# Mutating a minibinder against a LysR substrate-binding domain

Our target was a LysR substrate-binding domain-containing protein from Actinomycetes.

Target sequence: MAATEPVRLGYVSWRPPDLTICWVRADDLAAHGLEARLIGADRLFAVSTGTGTSAVPAKDTSVLVDADTATWDSWNRYAEEFARDTGARVVRVDDGGIIGPAFFDHVRRLRRPVVNSPKGQTAPVPPDLARRPVVDPAPYWTWALVSRRDETRMAVRAAVEALTRDVGGLGLDAEAAWLPAGDPFRTAG

Starting minibinder: MSEDDLSEIEKAYLERIKELAEEYGAEQFSETVDGKLYVRLIPPRDGGEIEEVEIVISSFFSFFS

Predicted structure:
Amino acid sequence: MAATEPVRLGYVSWRPPDLTICWVRADDLAAHGLEARLIGADRLFAVSTGTGTSAVPAKDTSVLVDADTATWDSWNRYAEEFARDTGARVVRVDDGGIIGPAFFDHVRRLRRPVVNSPKGQTAPVPPDLARRPVVDPAPYWTWALVSRRDETRMAVRAAVEALTRDVGGLGLDAEAAWLPAGDPFRTAG
Amino acid sequence: MSEDDLSEIEKAYLERIKELAEEYGAEQFSETVDGKLYVRLIPPRDGGEIEEVEIVISSFFSFFS
């Protein structure tokens, strides 16, 4: 690159994104001068062998963490904190079995229901397995629109307004709902 | 065979971003790189510099790295 201004390549940016839609911790927001607006939440369910769909207490579940911490850092942190707070068991895997067919194989080999990740929940549950609510507490995964606190670009600020308009209640103020301690929305209603 | 790795929230917000692009008359380009969905909104007007907005959708925090 010999020019004095950056070259813009098709879909690849040479600068950080303007906005991110993701799960985030309050510490990360503070560390990077960011702010977050709550735009969604997923209730997490467990998967077990058999056909029963009855609820399972959090303490009777397992959560998987994957050895590939570069890929799974956020889920691993969530899962370990969930286990620490509730008594759920941490099971360590190294095959990417947080999602996909490998996740269901782990469900089949474990004796306890396994809490699914928000991305893992996009896959249909095989007919030999059952999806079950987790209770006492019910874990939720929050989705945030993340922006820079010092953002001055009006196009970005307009996008924030448009994307956060009309977000309704997400059920997170229920006493049974669980969020990690570092979740920026833990006390939001 | 499923190619859909997006959660319901991710899908909903991808659709809202598409609606936003239509509202502003912007072109939308998207690409998956390293498991992250990059969405660029490029306005049709050229005032000397492109005033684009880039949104990343990811299940995991990606604002640094």

Every structure and every verdict on binding here came from computation, and none was measured.

## 1. S7E/E51Q/F63I

Let's begin with three mutations in the binder. Its loop residue S7 grazed the target around D42 and W143, E51 on strand 3 grazed target R153, and F63 in the tail lay against target T20, L34 and V146.

Swapping in S7E/E51Q/F63I gave a weaker predicted binder, so the starting design remained our template, the best design so far. E7 reached target K119 and W143, but brought its negative charge close to D42. Q51 stayed peripheral, and I63 kept target T20 while trading L34 and V146 for C22. Charge repulsion may have hurt, although we could not separate the three mutations.

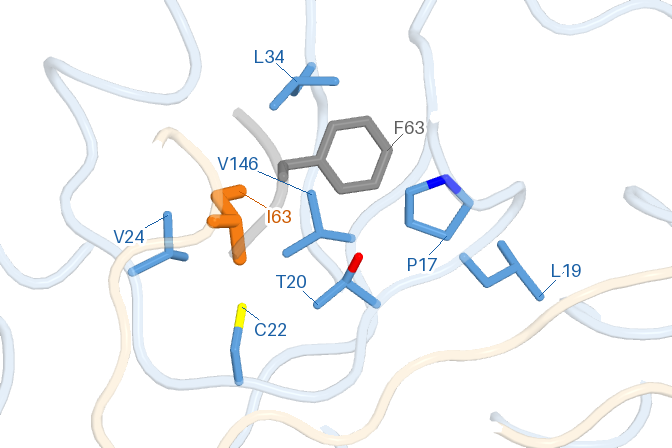
F63I beside target T20, C22, L34 and V146, with the old side chain in gray, the new one in orange and the target's residues in blue. Dashes in these pictures mark polar contacts in a single prediction; the description keeps to bonds found in a majority of the models.

## 2. F29Y/T32V/S59D

Next, F29 and T32 sat on the binder's first strand without any lasting target contact, while S59, just past strand 3, rested against target K119.

With F29Y/T32V/S59D on the binder, predicted binding was about flat, and we kept the template. Y29 and V32 made no lasting contact either. D59 still leaned on target K119, but no salt bridge appeared, which may be why the complementary charge brought no evident benefit.

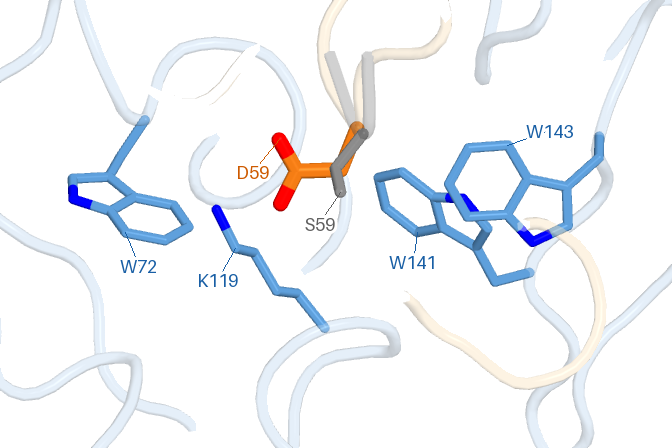
S59D with target W72, K119, W141 and W143.

## 3. E54Y

Binder E54 lay in strand 3, where its backbone hydrogen-bonded to target D18 and L19.

With E54Y present, the predicted grip on the target held about steady, and the template stayed. The backbone bonds survived, as we might expect of bonds that need no particular side chain, and the new ring lay against target R15, P16 and P17. Meanwhile, binder I55 lost touch with target I21, and binder Y13 lost its bond to target L163, so gains and losses may have cancelled.

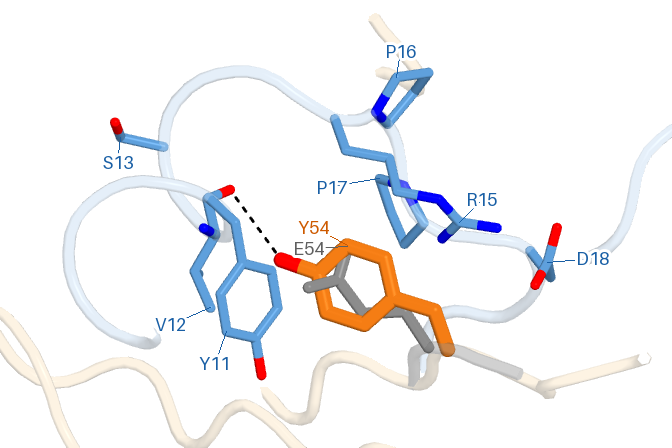
E54Y near target R15, P16, P17 and D18.

## 4. P43F/E54Y/F63I

This variant combined two mutations we had already seen with one on strand 2, where binder P43 had no stable target contact. As before, E54 paired through its backbone with target D18 and L19, and F63 touched target T20, L34 and V146.

With P43F/E54Y/F63I, the modelled hold tightened, and this became the template. Y54 again covered target R15, P16 and P17, I63 met T20 and C22, and F43 found no regular partner. Elsewhere, binder E51, S62 and F64 picked up target A155, D73 and D28, respectively. Remember that E54Y alone had been neutral and F63I had been part of a weaker variant. The gain belonged to the combination, and the contacts did not single out a cause.

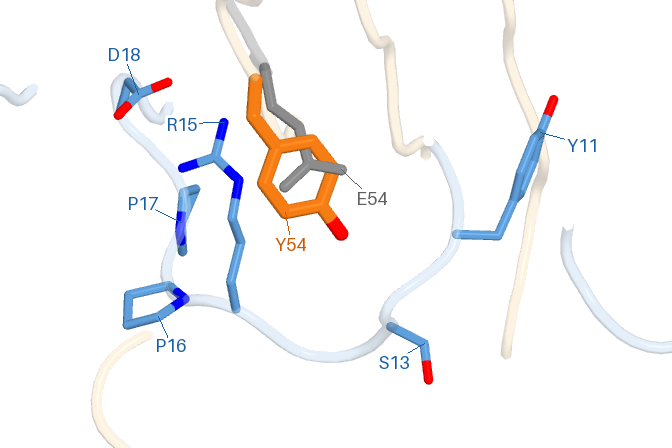
E54Y in the triple variant, with target Y11, S13, R15, P16, P17 and D18.

## 5. E51R/E52K/F60N

Here we had two charge reversals on strand 3 and a change in the tail. In the template, binder E51 and E52 formed salt bridges with target R153 and R15, respectively. Binder F60 nestled against target W72, W75, I99, S117 and K119, with backbone bonds to D73 and S74.

E51R/E52K/F60N was predicted to be a wash, and was not carried forward. The pose shifted and both salt bridges disappeared, though K52 kept the backbone bond to target R153. N60 gave up the aromatic packing and hydrogen-bonded to the backbone of target T71 and S74. Either the lost contacts mattered little, or the new ones made up for them.

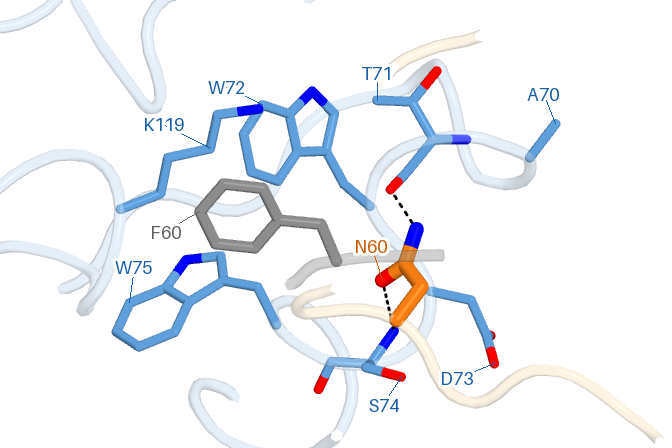
F60N among target T71, W72, D73, S74, W75 and K119.

## 6. F61L

One step along the binder's tail, F61 rested against target T71.

When we examined F61L, predicted binding came out roughly level with the template, which we retained. Leucine touched the same threonine, suggesting that this contact did not need an aromatic ring.

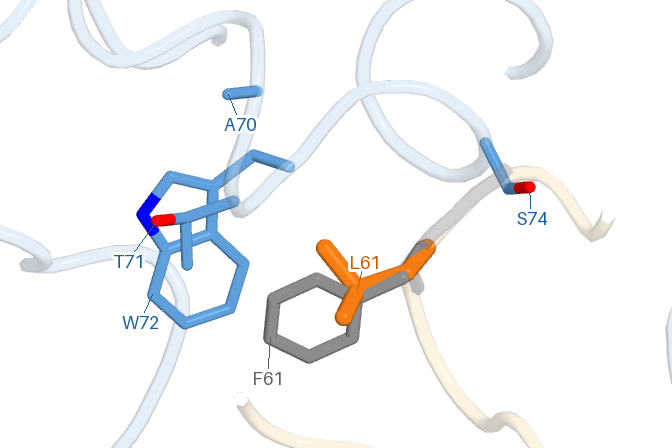
F61L beside target A70, T71, W72 and S74.

## 7. M1F/R16K/F29W

Now to the other end of the binder, where M1 only brushed target K119. R16, on the helix, lay against target L163 and hydrogen-bonded to the backbone of A162 and R165. F29 had no persistent contact.

Swapping in M1F/R16K/F29W left predicted binding much like the template's, so we set these aside. F1 reached target T71, W72, I99 and K119, while binder F60 lost I99. K16 kept only the bond to target R165, and W29 stayed unengaged. Perhaps the new packing offset the loss of arginine's broader hydrogen bonding.

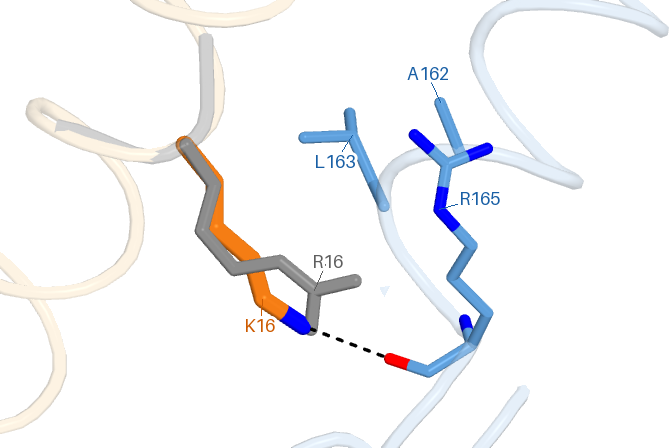
R16K with target A162, L163 and R165.

## 8. F60E

We then returned to binder F60, this time alone. Its contacts included target W72, W75, I99 and K119, along with backbone bonds to D73 and S74.

F60E on the binder sent predicted binding up, giving us a new template. E60 lay against target T71, W72 and S74, and hydrogen-bonded to the backbone of D73, S74 and W75, as well as to the S74 side chain. Next door, binder S59 gained a backbone pairing with target W23 and contact with W143.

Why would a charge do better than a ring beside tryptophans? A carboxylate is a good acceptor for backbone NH groups, and this helical stretch plausibly offered them. Asparagine had also found backbone here without a net gain, but it was uncharged and came with two other mutations.

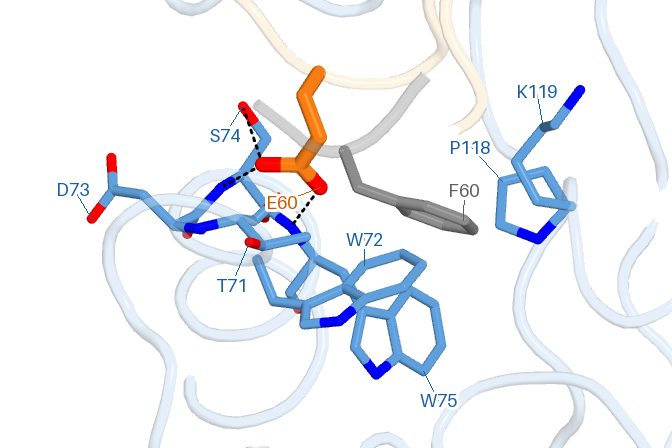
F60E with target T71, W72, D73, S74 and W75.

## 9. V33T/Y38F/S65G

Binder V33 and Y38, on strands 1 and 2, both touched target V12. The terminal S65 just skimmed target P16.

With V33T/Y38F/S65G in place, the computed hold stayed about the same, and so did our template. The more polar T33 let go of target V12, F38 kept it, and G65 remained marginal. Binder Y54 also picked up V12, possibly making up for the loss.

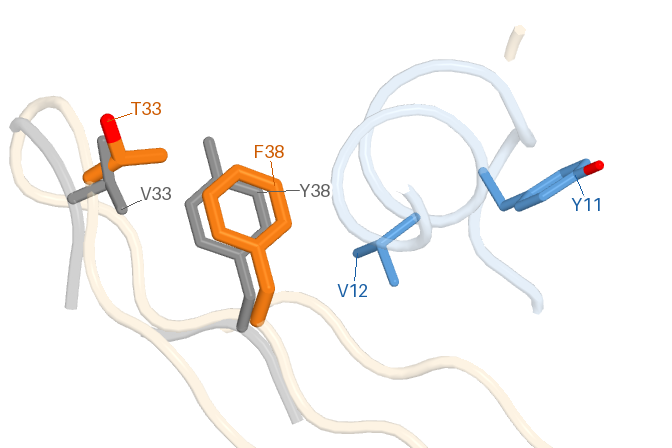
Y38F and V33T near target Y11 and V12.

## 10. I55W

Binder I55 sat in the middle of strand 3, between residues paired with the target's backbone, and its side chain met target L19.

With I55W, the predicted hold loosened, and we kept isoleucine. Yet the tryptophan touched more of the target, adding I21, A159 and L163, so the contacts alone did not explain the loss. My reading is that the bulky ring crowded the space where the binder's strand and helix met the target, a site better suited to a compact, beta-branched residue.

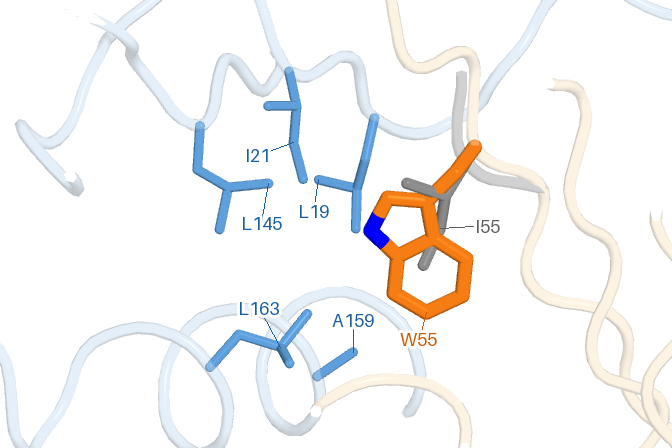
I55W among target L19, I21, A159 and L163.

## 11. D4S

In the binder's opening loop, D4 made only glancing contact with target T122.

D4S was likely a wash by the prediction, and the template stood. Serine made no sustained contact, so this charge apparently contributed little to the interface.

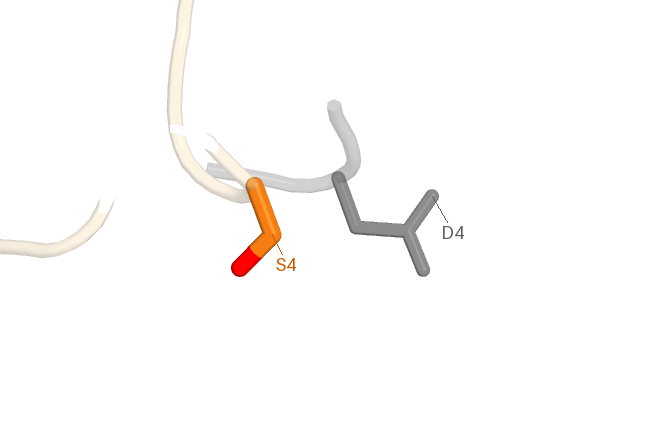
D4S, with the old binder laid onto the new pose and no target residue close enough to be drawn.

## 12. Y54F

By now, binder Y54 lay against target S13, R15, P16 and P17. It hydrogen-bonded to the S13 backbone, and its own backbone still paired with D18 and L19.

For Y54F, the predicted result was near parity, and tyrosine stayed. Phenylalanine lost target S13 but preserved the other ring contacts and the strand pairing. The hydroxyl therefore seemed dispensable.

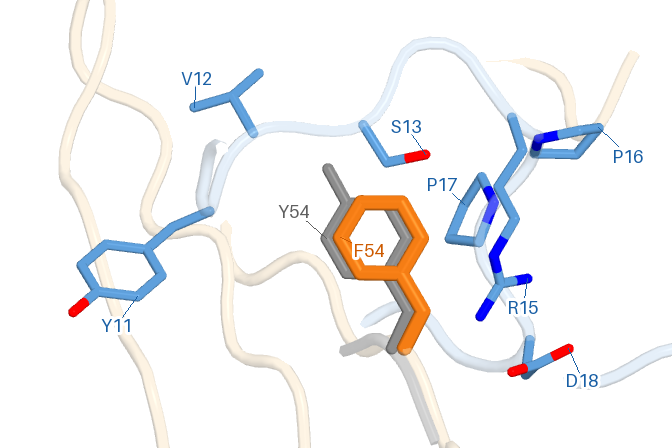
Y54F with target S13, R15, P16, P17 and D18.

## 13. Y13F

The same chemical change came next on the binder's helix. Y13 pressed against target I21, I39 and L163, and hydrogen-bonded to the L163 backbone.

Swapping in Y13F produced a stronger predicted binder, which became the template. F13 kept target I21 and I39, and exchanged L163 for G40 and W143. Nearby, binder I9 gained target A41 and D42, and binder S7 gained T122. Notice that a hydrogen bond was given up here. Shedding the hydroxyl probably let the ring settle into a largely hydrophobic patch without burying a polar group.

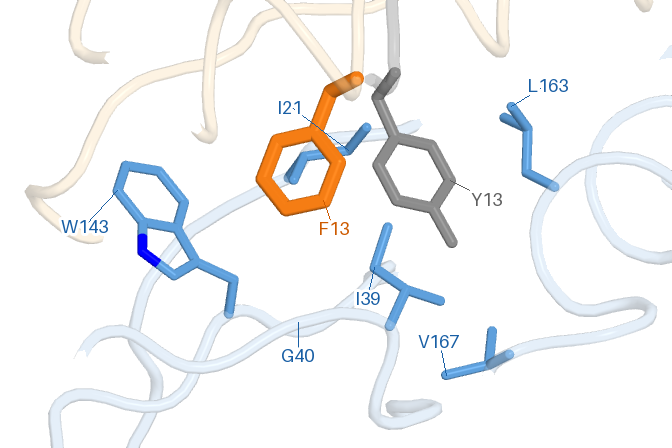
Y13F among target I21, I39, G40, W143 and L163.

## 14. S62L

Back in the binder's tail, S62 had no lasting contact with the target.

With S62L on the binder, expected binding was essentially flat, and we kept serine. Leucine reached target T20, but binder F61 lost target C22 and binder F64 lost L19. The tail seemed to have traded one contact for others.

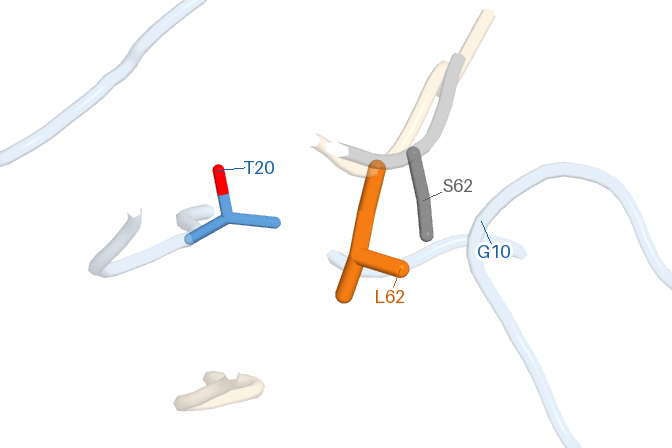
S62L near target G10 and T20.

## 15. I17A

One helical turn beyond F13, binder I17 leaned on target L163.

With I17A present, the predicted grip loosened, so isoleucine stayed. Alanine hardly reached the leucine. Binder F13 picked up target L163, while binder S7 and I9 lost their recently gained contacts. The larger side chain had probably both filled this hydrophobic space and helped seat the helix.

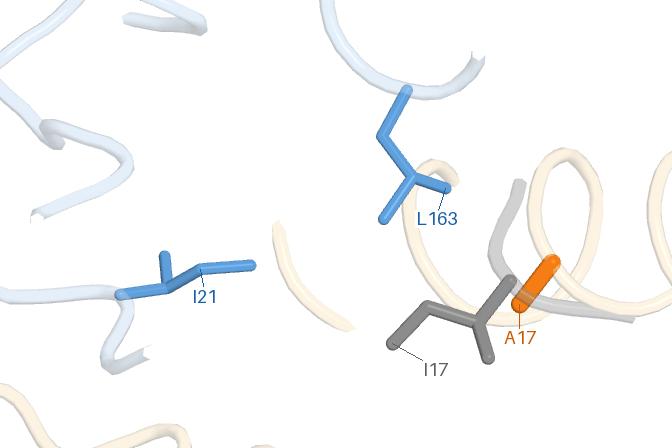
I17A with target I21 and L163.

## 16. L6M

Binder L6, in the loop before the helix, lightly touched target K119 and T122.

With L6M, the modelled hold was practically unchanged, and we retained the template. Methionine only brushed target T122, consistent with a position on the fringe of the interface.

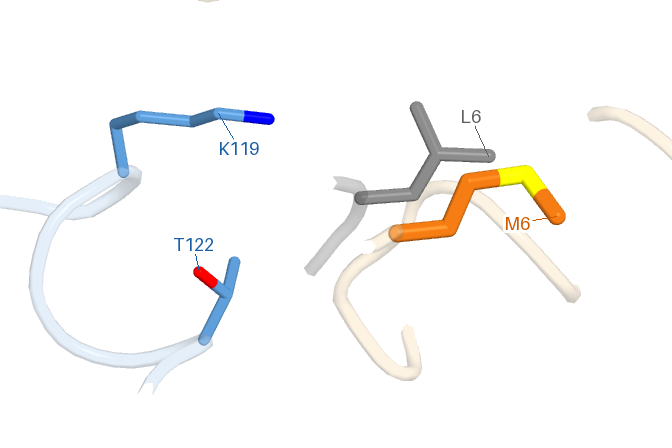
L6M beside target K119 and T122.

## What this target wants from a binder

The best design was variant 13, carrying Y13F/P43F/E54Y/F60E/F63I. Its predicted binding was far better than the starting design's, and its interface was modelled with confidence.

Final sequence: MSEDDLSEIEKAFLERIKELAEEYGAEQFSETVDGKLYVRLIFPRDGGEIEEVYIVISSEFSIFS

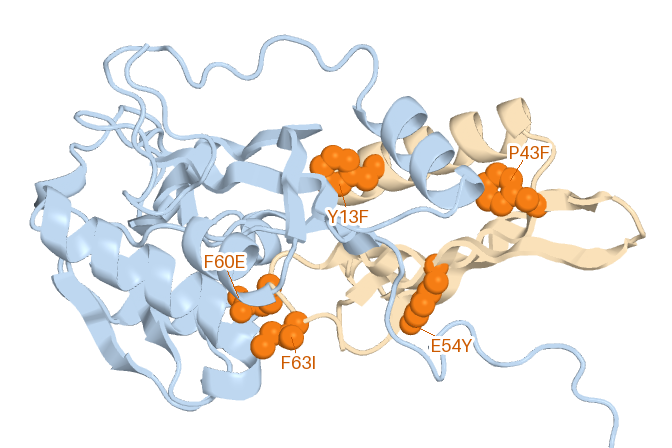
The final complex, with the target in pale blue, the binder in pale orange and the side chains that differ from the start as orange spheres.

So what did the predictions favor? At the center, binder residues 54, 56 and 58 paired through their backbones with target D18, L19 and I21, and S59 extended that pairing to W23. Along this strand, position 55 did better with isoleucine than with tryptophan. At 54, tyrosine and phenylalanine served about equally against target R15, P16 and P17, though a ring alone brought no clear gain.

On the helix, the predictions favored hydrophobic side chains of the right size: phenylalanine at binder position 13 against target I21, I39 and W143, and isoleucine at 17 against target L163, flanked by binder I9 and L20. In the tail, they favored glutamate at 60, hydrogen-bonding to the backbone of target D73, S74 and W75. Binder F43 and I63 ended up against target A155 and H32, respectively, but their individual worth was never isolated.

The things to avoid, by these predictions, were a hydroxyl on the ring at binder position 13, tryptophan's bulk at 55, trimming 17 to alanine and, more tentatively, a negative charge near target D42. Single changes at binder positions 4, 6, 61 and 62 made little difference. Above all, the models favored side chains that fitted their sites, and extra contacts alone did not promise a gain.